Client: A lysine on a loop of the target marks this site, with the binder touching both its side chain and its backbone. The target is the damage-inducible protein DinB from Gammaproteobacteria.

Target sequence: MTDIYKISKESLLLLAEYNVWATQRLLNSLKPLSDDELHCDAGLFFGSILGTLNHLLVGEHLLWYARFAQSISPKMTLNAIVEQDPVQLFIELESRAKNWITFLEQLDQENLNSQFSYQTASGEAKCLPYAATLLHVFKHATQHRGQITAALTGLGYECPELDLVYMLVEKHASFLDTE

Starting minibinder, 94 residues: GVAEVEALFEELNQLVADFFEGVKGLDAEEANVLKNEFLAEFSKRYNGVLDAIEEADLTEEQRAAFSNQLRVTLYRLSSSPGFIAVEEKTEGLN

Predicted structure:
Amino acid sequence: MTDIYKISKESLLLLAEYNVWATQRLLNSLKPLSDDELHCDAGLFFGSILGTLNHLLVGEHLLWYARFAQSISPKMTLNAIVEQDPVQLFIELESRAKNWITFLEQLDQENLNSQFSYQTASGEAKCLPYAATLLHVFKHATQHRGQITAALTGLGYECPELDLVYMLVEKHASFLDTE
Amino acid sequence: GVAEVEALFEELNQLVADFFEGVKGLDAEEANVLKNEFLAEFSKRYNGVLDAIEEADLTEEQRAAFSNQLRVTLYRLSSSPGFIAVEEKTEGLN
């Protein structure tokens, strides 16, 4: 099957790096929030900021990382709350985001140009383009980080600058400074 | 019933304990083989526990509690220091 979505390993690694960077910045912006602010219904699809962070933990890491890196397809609800402690939740999200970089470094382009087979959270078999499905993981994370920043501003906090370009500027500024 | 599901959880937890004991002292390639075998068997037994939760004579509250326990079991395994150490040791070998 010809993969019409030509996505390079280097492009996916950039997105994985961005995923780590954006996660760290978002979580840093959330540290001043009280437990009540993290738990309150913020009108988000998953209710609260904490609920949305748990969805990222479940969806991105317990489901997608398990499917790609561990070849297992767990069944569970997408709105599960698996970590109630915000401190531990932040630690888990930050550390697990780095796993995508390590995983991607092991793949070659031939793997990325192939198909990816897995089972959904309800047990339905799927077969989709490998690289595009990986791209979805990072796009999904970006979507939910955006929802959280909207809730953050709604609470009166400064919105963190999470655009990919800010990461690129930081890298170039730091590189120029060390010359 | 409850006892049937509890026995399956005990078997799943024993599988995890045996993995951590068995991986001790292995080099990276040996640990990677054992890890992959463990993940395949864990996945199989995880699904077996889920099927038992659905099929057993349980109240709705008991079914919800066991389902949550199963999700937390997976989360706790993947976040455990022992499992993370094995992942780091076997980095790049798959």

How does the binder sit?

Consultant: Its helix 2 follows the target loop around that lysine, Lys75. From helix 3, binder Tyr75 rests among target Leu57, Leu62, Val82, Glu83 and Glu92. All structures and outcomes here come from comparing computed models of the interface, and none is measured. Each variant builds on the running best, initially the starting design.

Client: What happens with the binder replacements N47Q and G92T?

Consultant: Predicted binding is weaker. Asn47 in helix 2 originally grazes target Lys75, and Gly92 in the tail loop grazes target Gln106. The variant cannot be placed reliably on the target, so its contacts are unknown and neither replacement can be singled out.

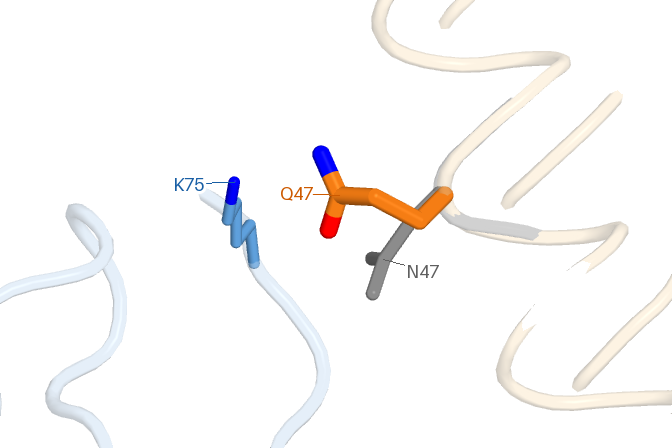
N47Q overlaid on the earlier pose near target Lys75, with the old side chain gray, the new one orange and target residues blue. These views use one predicted model apiece and draw its polar contacts as dashes; a bond that most other predictions lack is treated as absent in the text.

Client: How about L39Y with S79N?

Consultant: This pair weakens predicted binding. Leu39 in helix 2 lies against target Gln70, while Ser79 in helix 3 just reaches target Glu92 and Arg96. Both side chains grow, so crowding is possible, but there is no dependable pose to confirm it.

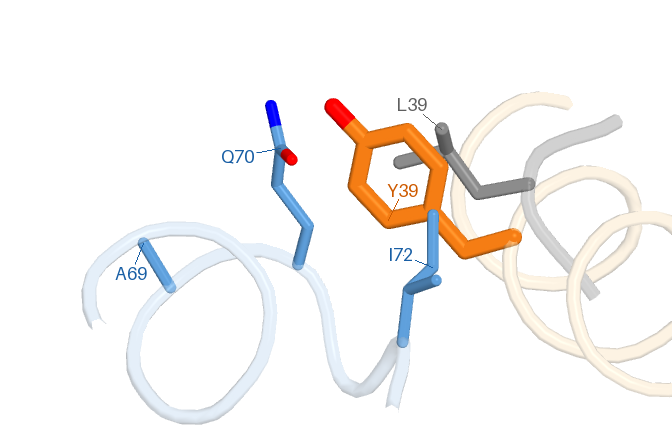
L39Y beside target Ala69, Gln70 and Ile72.

Client: And S78M?

Consultant: Binding is predicted to be weaker than for the start. Ser78 in helix 3 hydrogen-bonds to target Arg96, and methionine lacks the hydroxyl for that bond. The loss may matter in this background, though the variant's placement is uncertain.

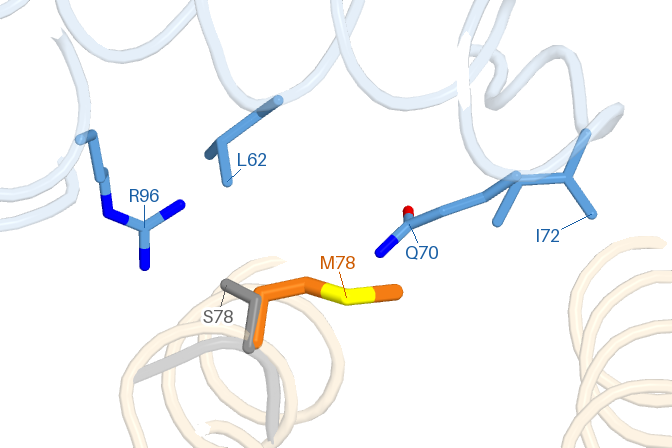
S78M overlaid on the earlier pose, with target Leu62, Gln70, Ile72 and Arg96.

Client: What does N47D do?

Consultant: It gives weaker predicted binding. Binder Asn47 lightly touches target Lys75, so a negative charge might seem suitable, yet no convincing complex emerges. Aspartate also gives up the amide's ability to donate hydrogen bonds, which could be useful beside a loop.

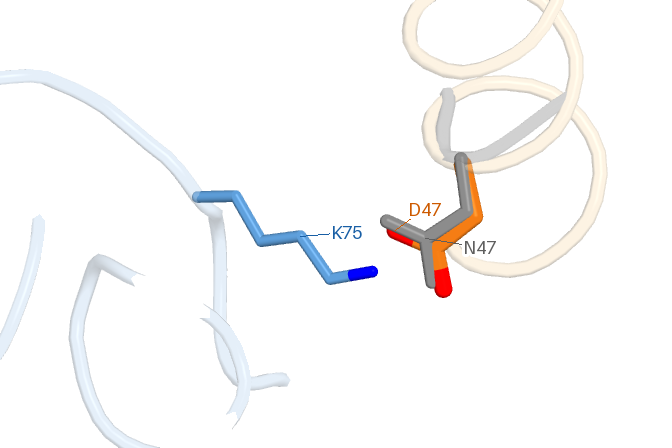
N47D overlaid on the earlier pose beside target Lys75.

Client: What about L39Q?

Consultant: The prediction is weaker binding, so the start remains the running best. Binder Leu39 leans on target Gln70, whereas the glutamine variant has no well-defined pose. A compact nonpolar side chain may suit this spot better than a flexible polar one.

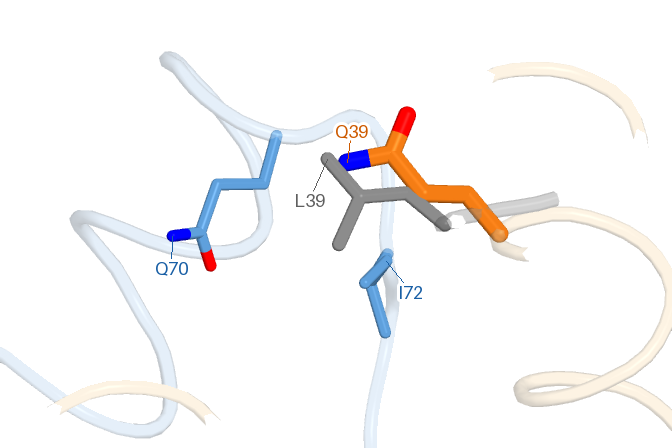
L39Q with target Gln70 and Ile72.

Client: Suppose A7E and S78F come together?

Consultant: Predicted binding comes out weaker. Ala7 in helix 1 has no lasting contact with the target, and phenylalanine at binder position 78 cannot keep serine's bond to target Arg96. That makes the ring a plausible cause, but the replacements are not separated and the new pose is unreliable.

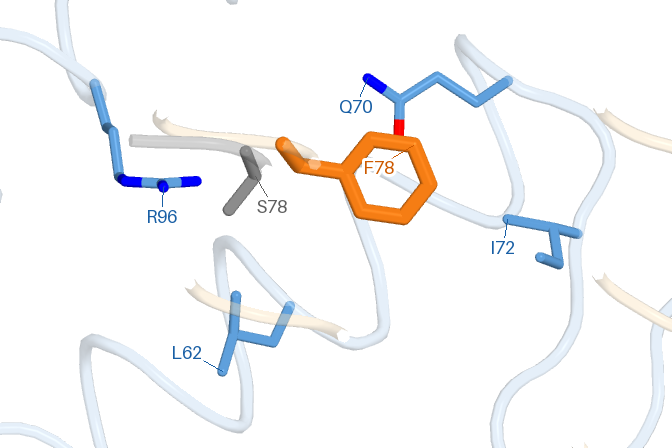
S78F among target Leu62, Gln70, Ile72 and Arg96.

Client: How do R71D and S78Q fare?

Consultant: Predicted binding is about the same, and neither is kept. In helix 3, Asp71 retains arginine's packing against target Met76 and Ala80 and adds hydrogen bonds to the side chain and backbone of target Thr77. Binder Gln78, however, trades the bond to target Arg96 for glancing contacts, and helix 2 loses packing on target Gln70, Ile72 and Pro74. The gains and losses may cancel.

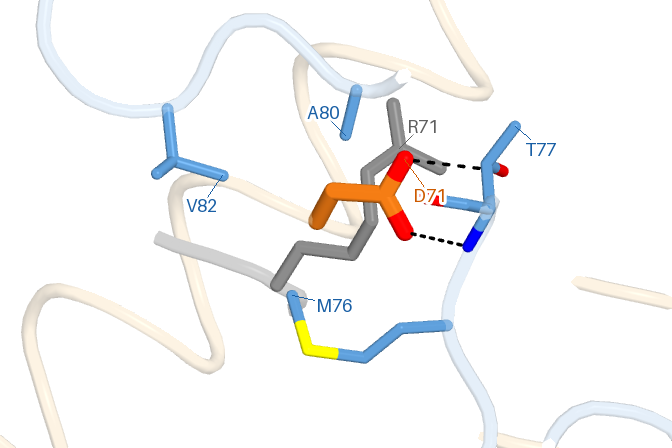
R71D with target Met76, Thr77, Ala80 and Val82.

Client: What comes of E91R?

Consultant: Predicted binding is far stronger, and this variant becomes the running best. Position 91, in the binder's tail loop, rests on target Thr102 with either side chain, so the contacts do not explain the gain. The charge flips from negative to positive, which may suit a target helix carrying several acidic residues.

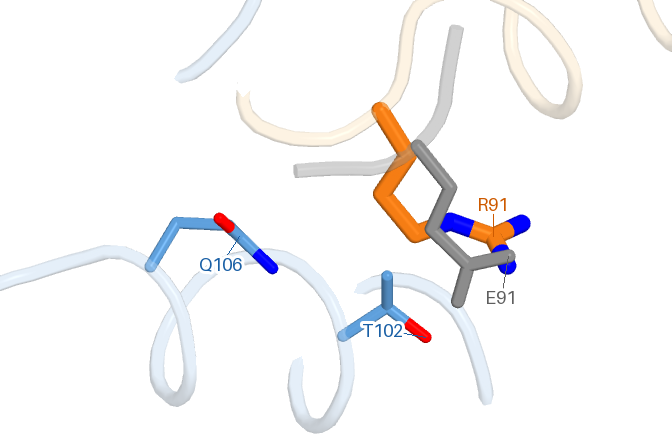
E91R near target Thr102 and Gln106.

Client: And E87L with R91T?

Consultant: That makes predicted binding far weaker. Beforehand, Glu87 in helix 4 brushes target Tyr65 and Gln70, and binder Arg91 meets target Thr102. Afterwards, no trustworthy pose remains. Losing arginine is a likely contributor, given its effect alone, although Leu87 may share the blame.

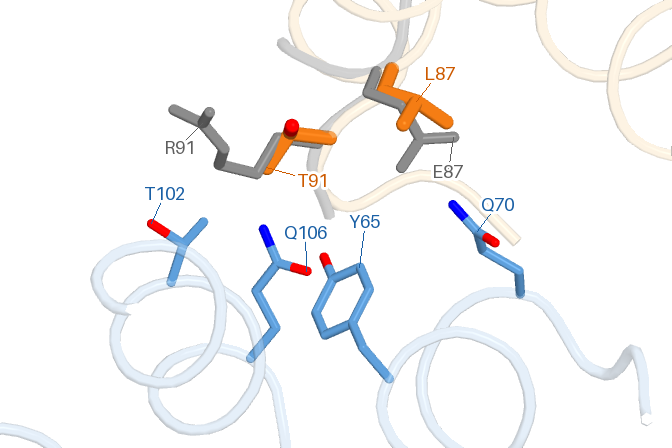
R91T and E87L with target Tyr65, Gln70, Thr102 and Gln106.

Client: What is the effect of D51E?

Consultant: Binding is expected to be weaker, so aspartate stays. Asp51 in helix 2 forms a salt bridge with target Lys75, while glutamate holds no steady contact. The charge is identical, which suggests that the extra methylene puts the carboxylate out of position or leaves it too mobile.

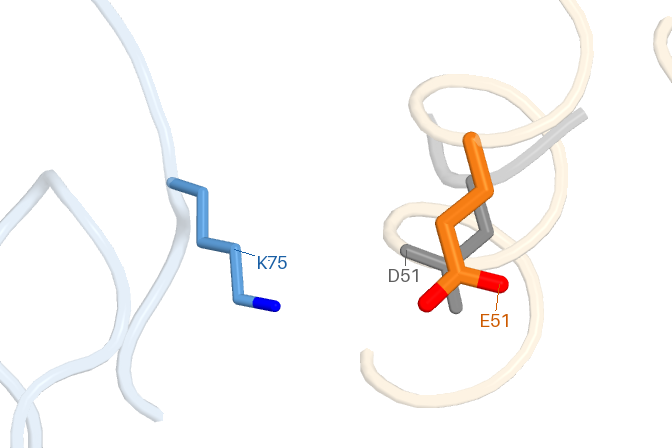
D51E beside target Lys75.

Client: What about L50W together with S78M?

Consultant: Predicted binding is stronger, and both join Arg91 in the running best. In helix 2, Leu50 touches target Lys75, and the broader tryptophan covers target Met76 as well. Binder Met78 exchanges the bond to target Arg96 for packing on Leu62 and Gln70. Elsewhere, binder Asn47 gains hydrogen bonds to the target backbone at Ser73 and Lys75, and binder Arg71 reaches target Val82.

Since S78M alone weakens predicted binding in the starting design, either its effect depends on the background or tryptophan outweighs its cost.

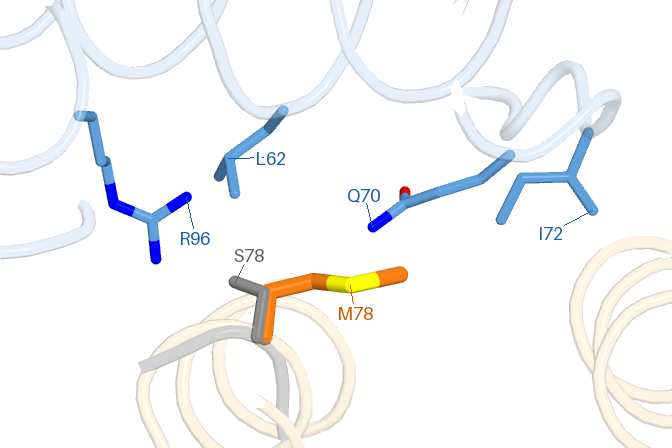
S78M amid target Leu62, Gln70, Ile72 and Arg96.

Client: How does E87T with R91A compare?

Consultant: It is far weaker in predicted binding. Binder Glu87 now hydrogen-bonds to target Gln70, which threonine only skims. Binder Arg91 bonds to target Asn99 and lies along Thr102 and Gln106, whereas alanine keeps only Gln106. Binder Tyr75 also loses packing on target Val82 and Glu83, though binder Phe83 picks up target Gln70. Both shorter side chains seem unable to reach their polar partners, and either could contribute.

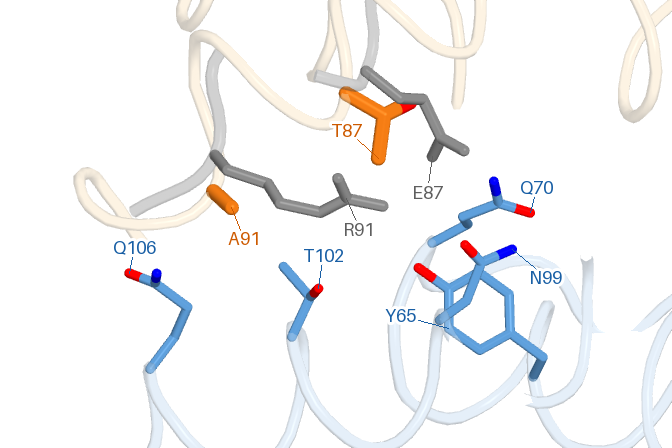
R91A and E87T with target Tyr65, Gln70, Asn99, Thr102 and Gln106.

Client: And M78I plus R91I?

Consultant: Much weaker binding is predicted. Binder Ile78 keeps methionine's contact with target Leu62 but touches Arg96 in place of Gln70. Binder Ile91 holds target Thr102 while losing Asn99 and Gln106. Isoleucine has neither arginine's reach nor its charged tip, which may explain the drop, but branching at position 78 could also cost something.

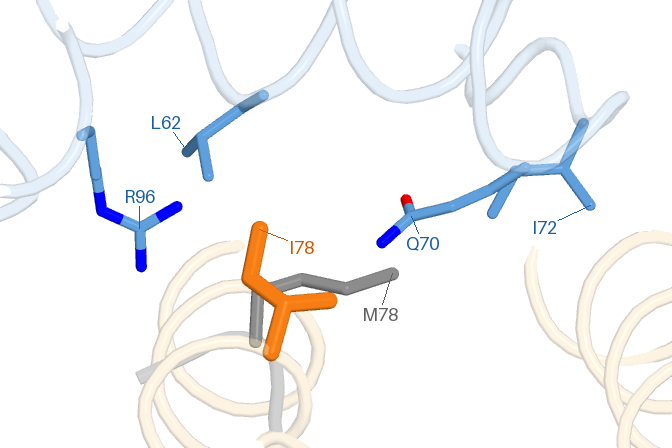
M78I with target Leu62, Gln70, Ile72 and Arg96.

Client: What does S67Q do?

Consultant: Predicted binding is essentially unchanged, and serine stays. Ser67 in helix 3 has no regular target partner, and glutamine only grazes target Thr77, as might be expected at the rim. Binder Leu39 and Met78 lose contact with target Ile72 and Leu62, respectively, without an evident net penalty.

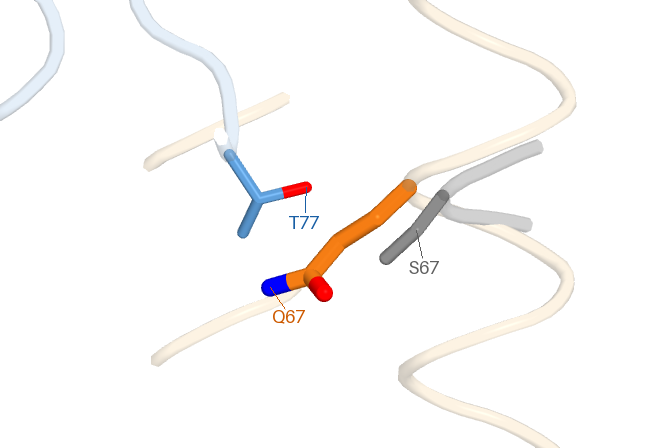
S67Q near target Thr77.

Client: How about W50L and R91S?

Consultant: Together they leave predicted binding far weaker. Binder Trp50 covers target Lys75 and Met76, and binder Arg91 spans target Asn99, Thr102 and Gln106. With both shortened, the binder has no reliable placement. Two separate patches probably lose support, in unknown proportions.

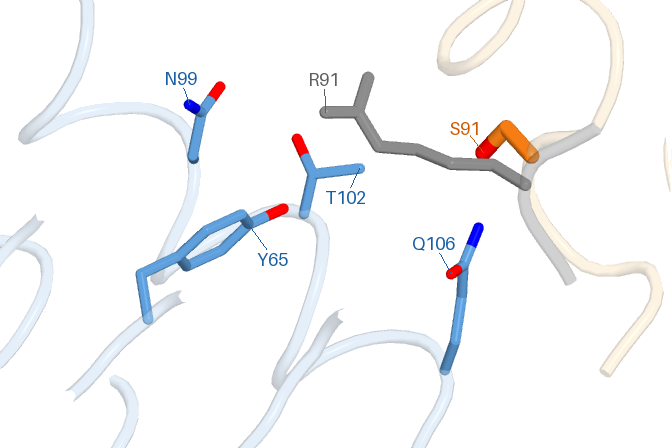
R91S overlaid on the earlier pose, with target Tyr65, Asn99, Thr102 and Gln106.

Client: What happens with S43G and R71A?

Consultant: The pair strengthens predicted binding, and both are carried into the running best. In helix 2, Ser43 rests on target Ile72, which glycine scarcely reaches. Binder Ala71 keeps target Met76 but gives up arginine's contacts with Ala80 and Val82. Binder Leu74 gains target Leu62 as binder Met78 loses it, and binder Leu39 leaves target Ile72.

These mostly reduced contacts do not readily explain the gain. Smaller side chains may let the helices settle more comfortably, but neither replacement can take the credit alone.

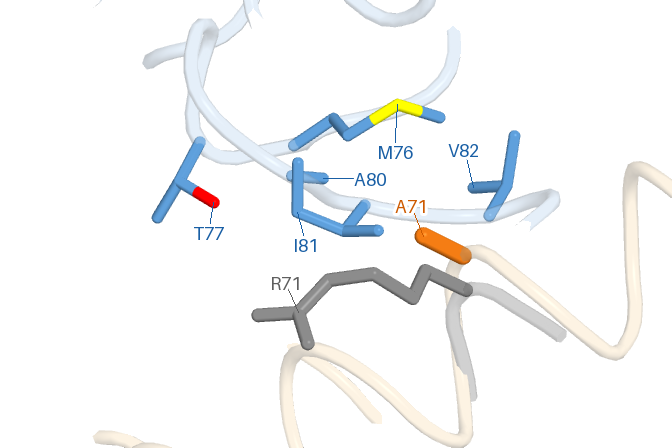
R71A with target Met76, Thr77, Ala80, Ile81 and Val82.

Client: And N68W?

Consultant: Predicted binding stays about level, so it is not adopted. At this helix 3 position, asparagine and tryptophan both hydrogen-bond to the backbone of target Ile81. Each carries an NH donor, and the large ring apparently adds little. Binder Met78 takes over target Leu62 from binder Leu74, while binder Ala71 loses target Met76.

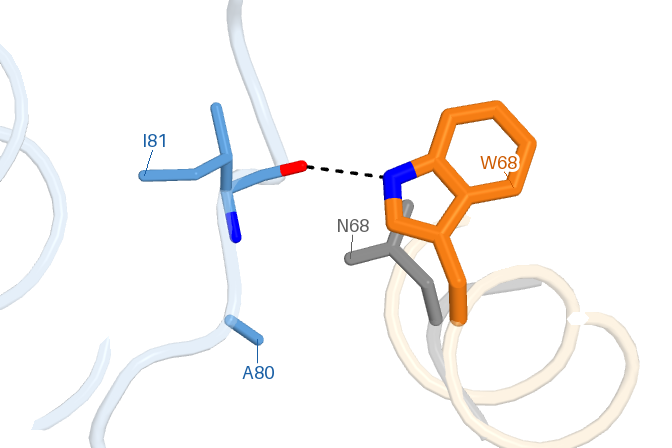
N68W beside target Ala80 and Ile81.

Client: Which design ranks best overall?

Consultant: The one carrying S43G, L50W, R71A, S78M and E91R. Its predicted binding is far stronger than the start's, and its interface is modelled with confidence.

Final sequence: GVAEVEALFEELNQLVADFFEGVKGLDAEEANVLKNEFLAEFGKRYNGVWDAIEEADLTEEQRAAFSNQLAVTLYRLMSSPGFIAVEEKTRGLN

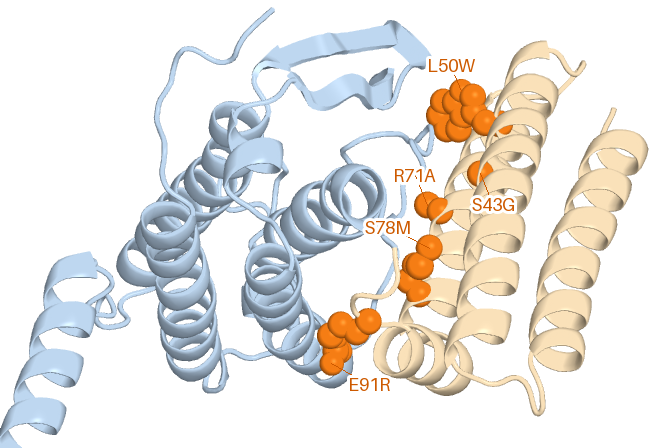
The whole final complex, with the target pale blue, the binder pale orange and side chains that differ from the start as orange spheres.

Client: So what does this target want from a binder?

Consultant: The predictions most clearly favor arginine at binder position 91, beside target Thr102. It gives a large gain alone, and every variant that removes it fares far worse, though each also carries a second replacement.

Around target Lys75, they favor complementary chemistry from helix 2: aromatic packing from Tyr46 and Trp50, backbone hydrogen bonds from Tyr46 and the Asn47 amide, and a short acid, Asp51, for the salt bridge. Nonpolar binder Leu39 and Met78 meet target Gln70.

Helix 3 supplies Val72, Leu74 and Tyr75 to the hydrophobic patch of target Leu57, Leu62 and Val82. Around it, binder Tyr75 bonds to target Glu83, binder Asn68 to the backbone of target Ile81, and binder Ser79 to target Glu92 and Arg96. These roles rest mainly on modelled contacts. Small residues at binder positions 43 and 71 are favored as a pair, as are Trp50 and Met78.

In the binder, the predictions argue against glutamine at 39, aspartate at 47, a longer acid at 51 and a return to glutamate at 91. They also caution against giving up the Ser78 hydrogen bond for bulk without supporting changes elsewhere.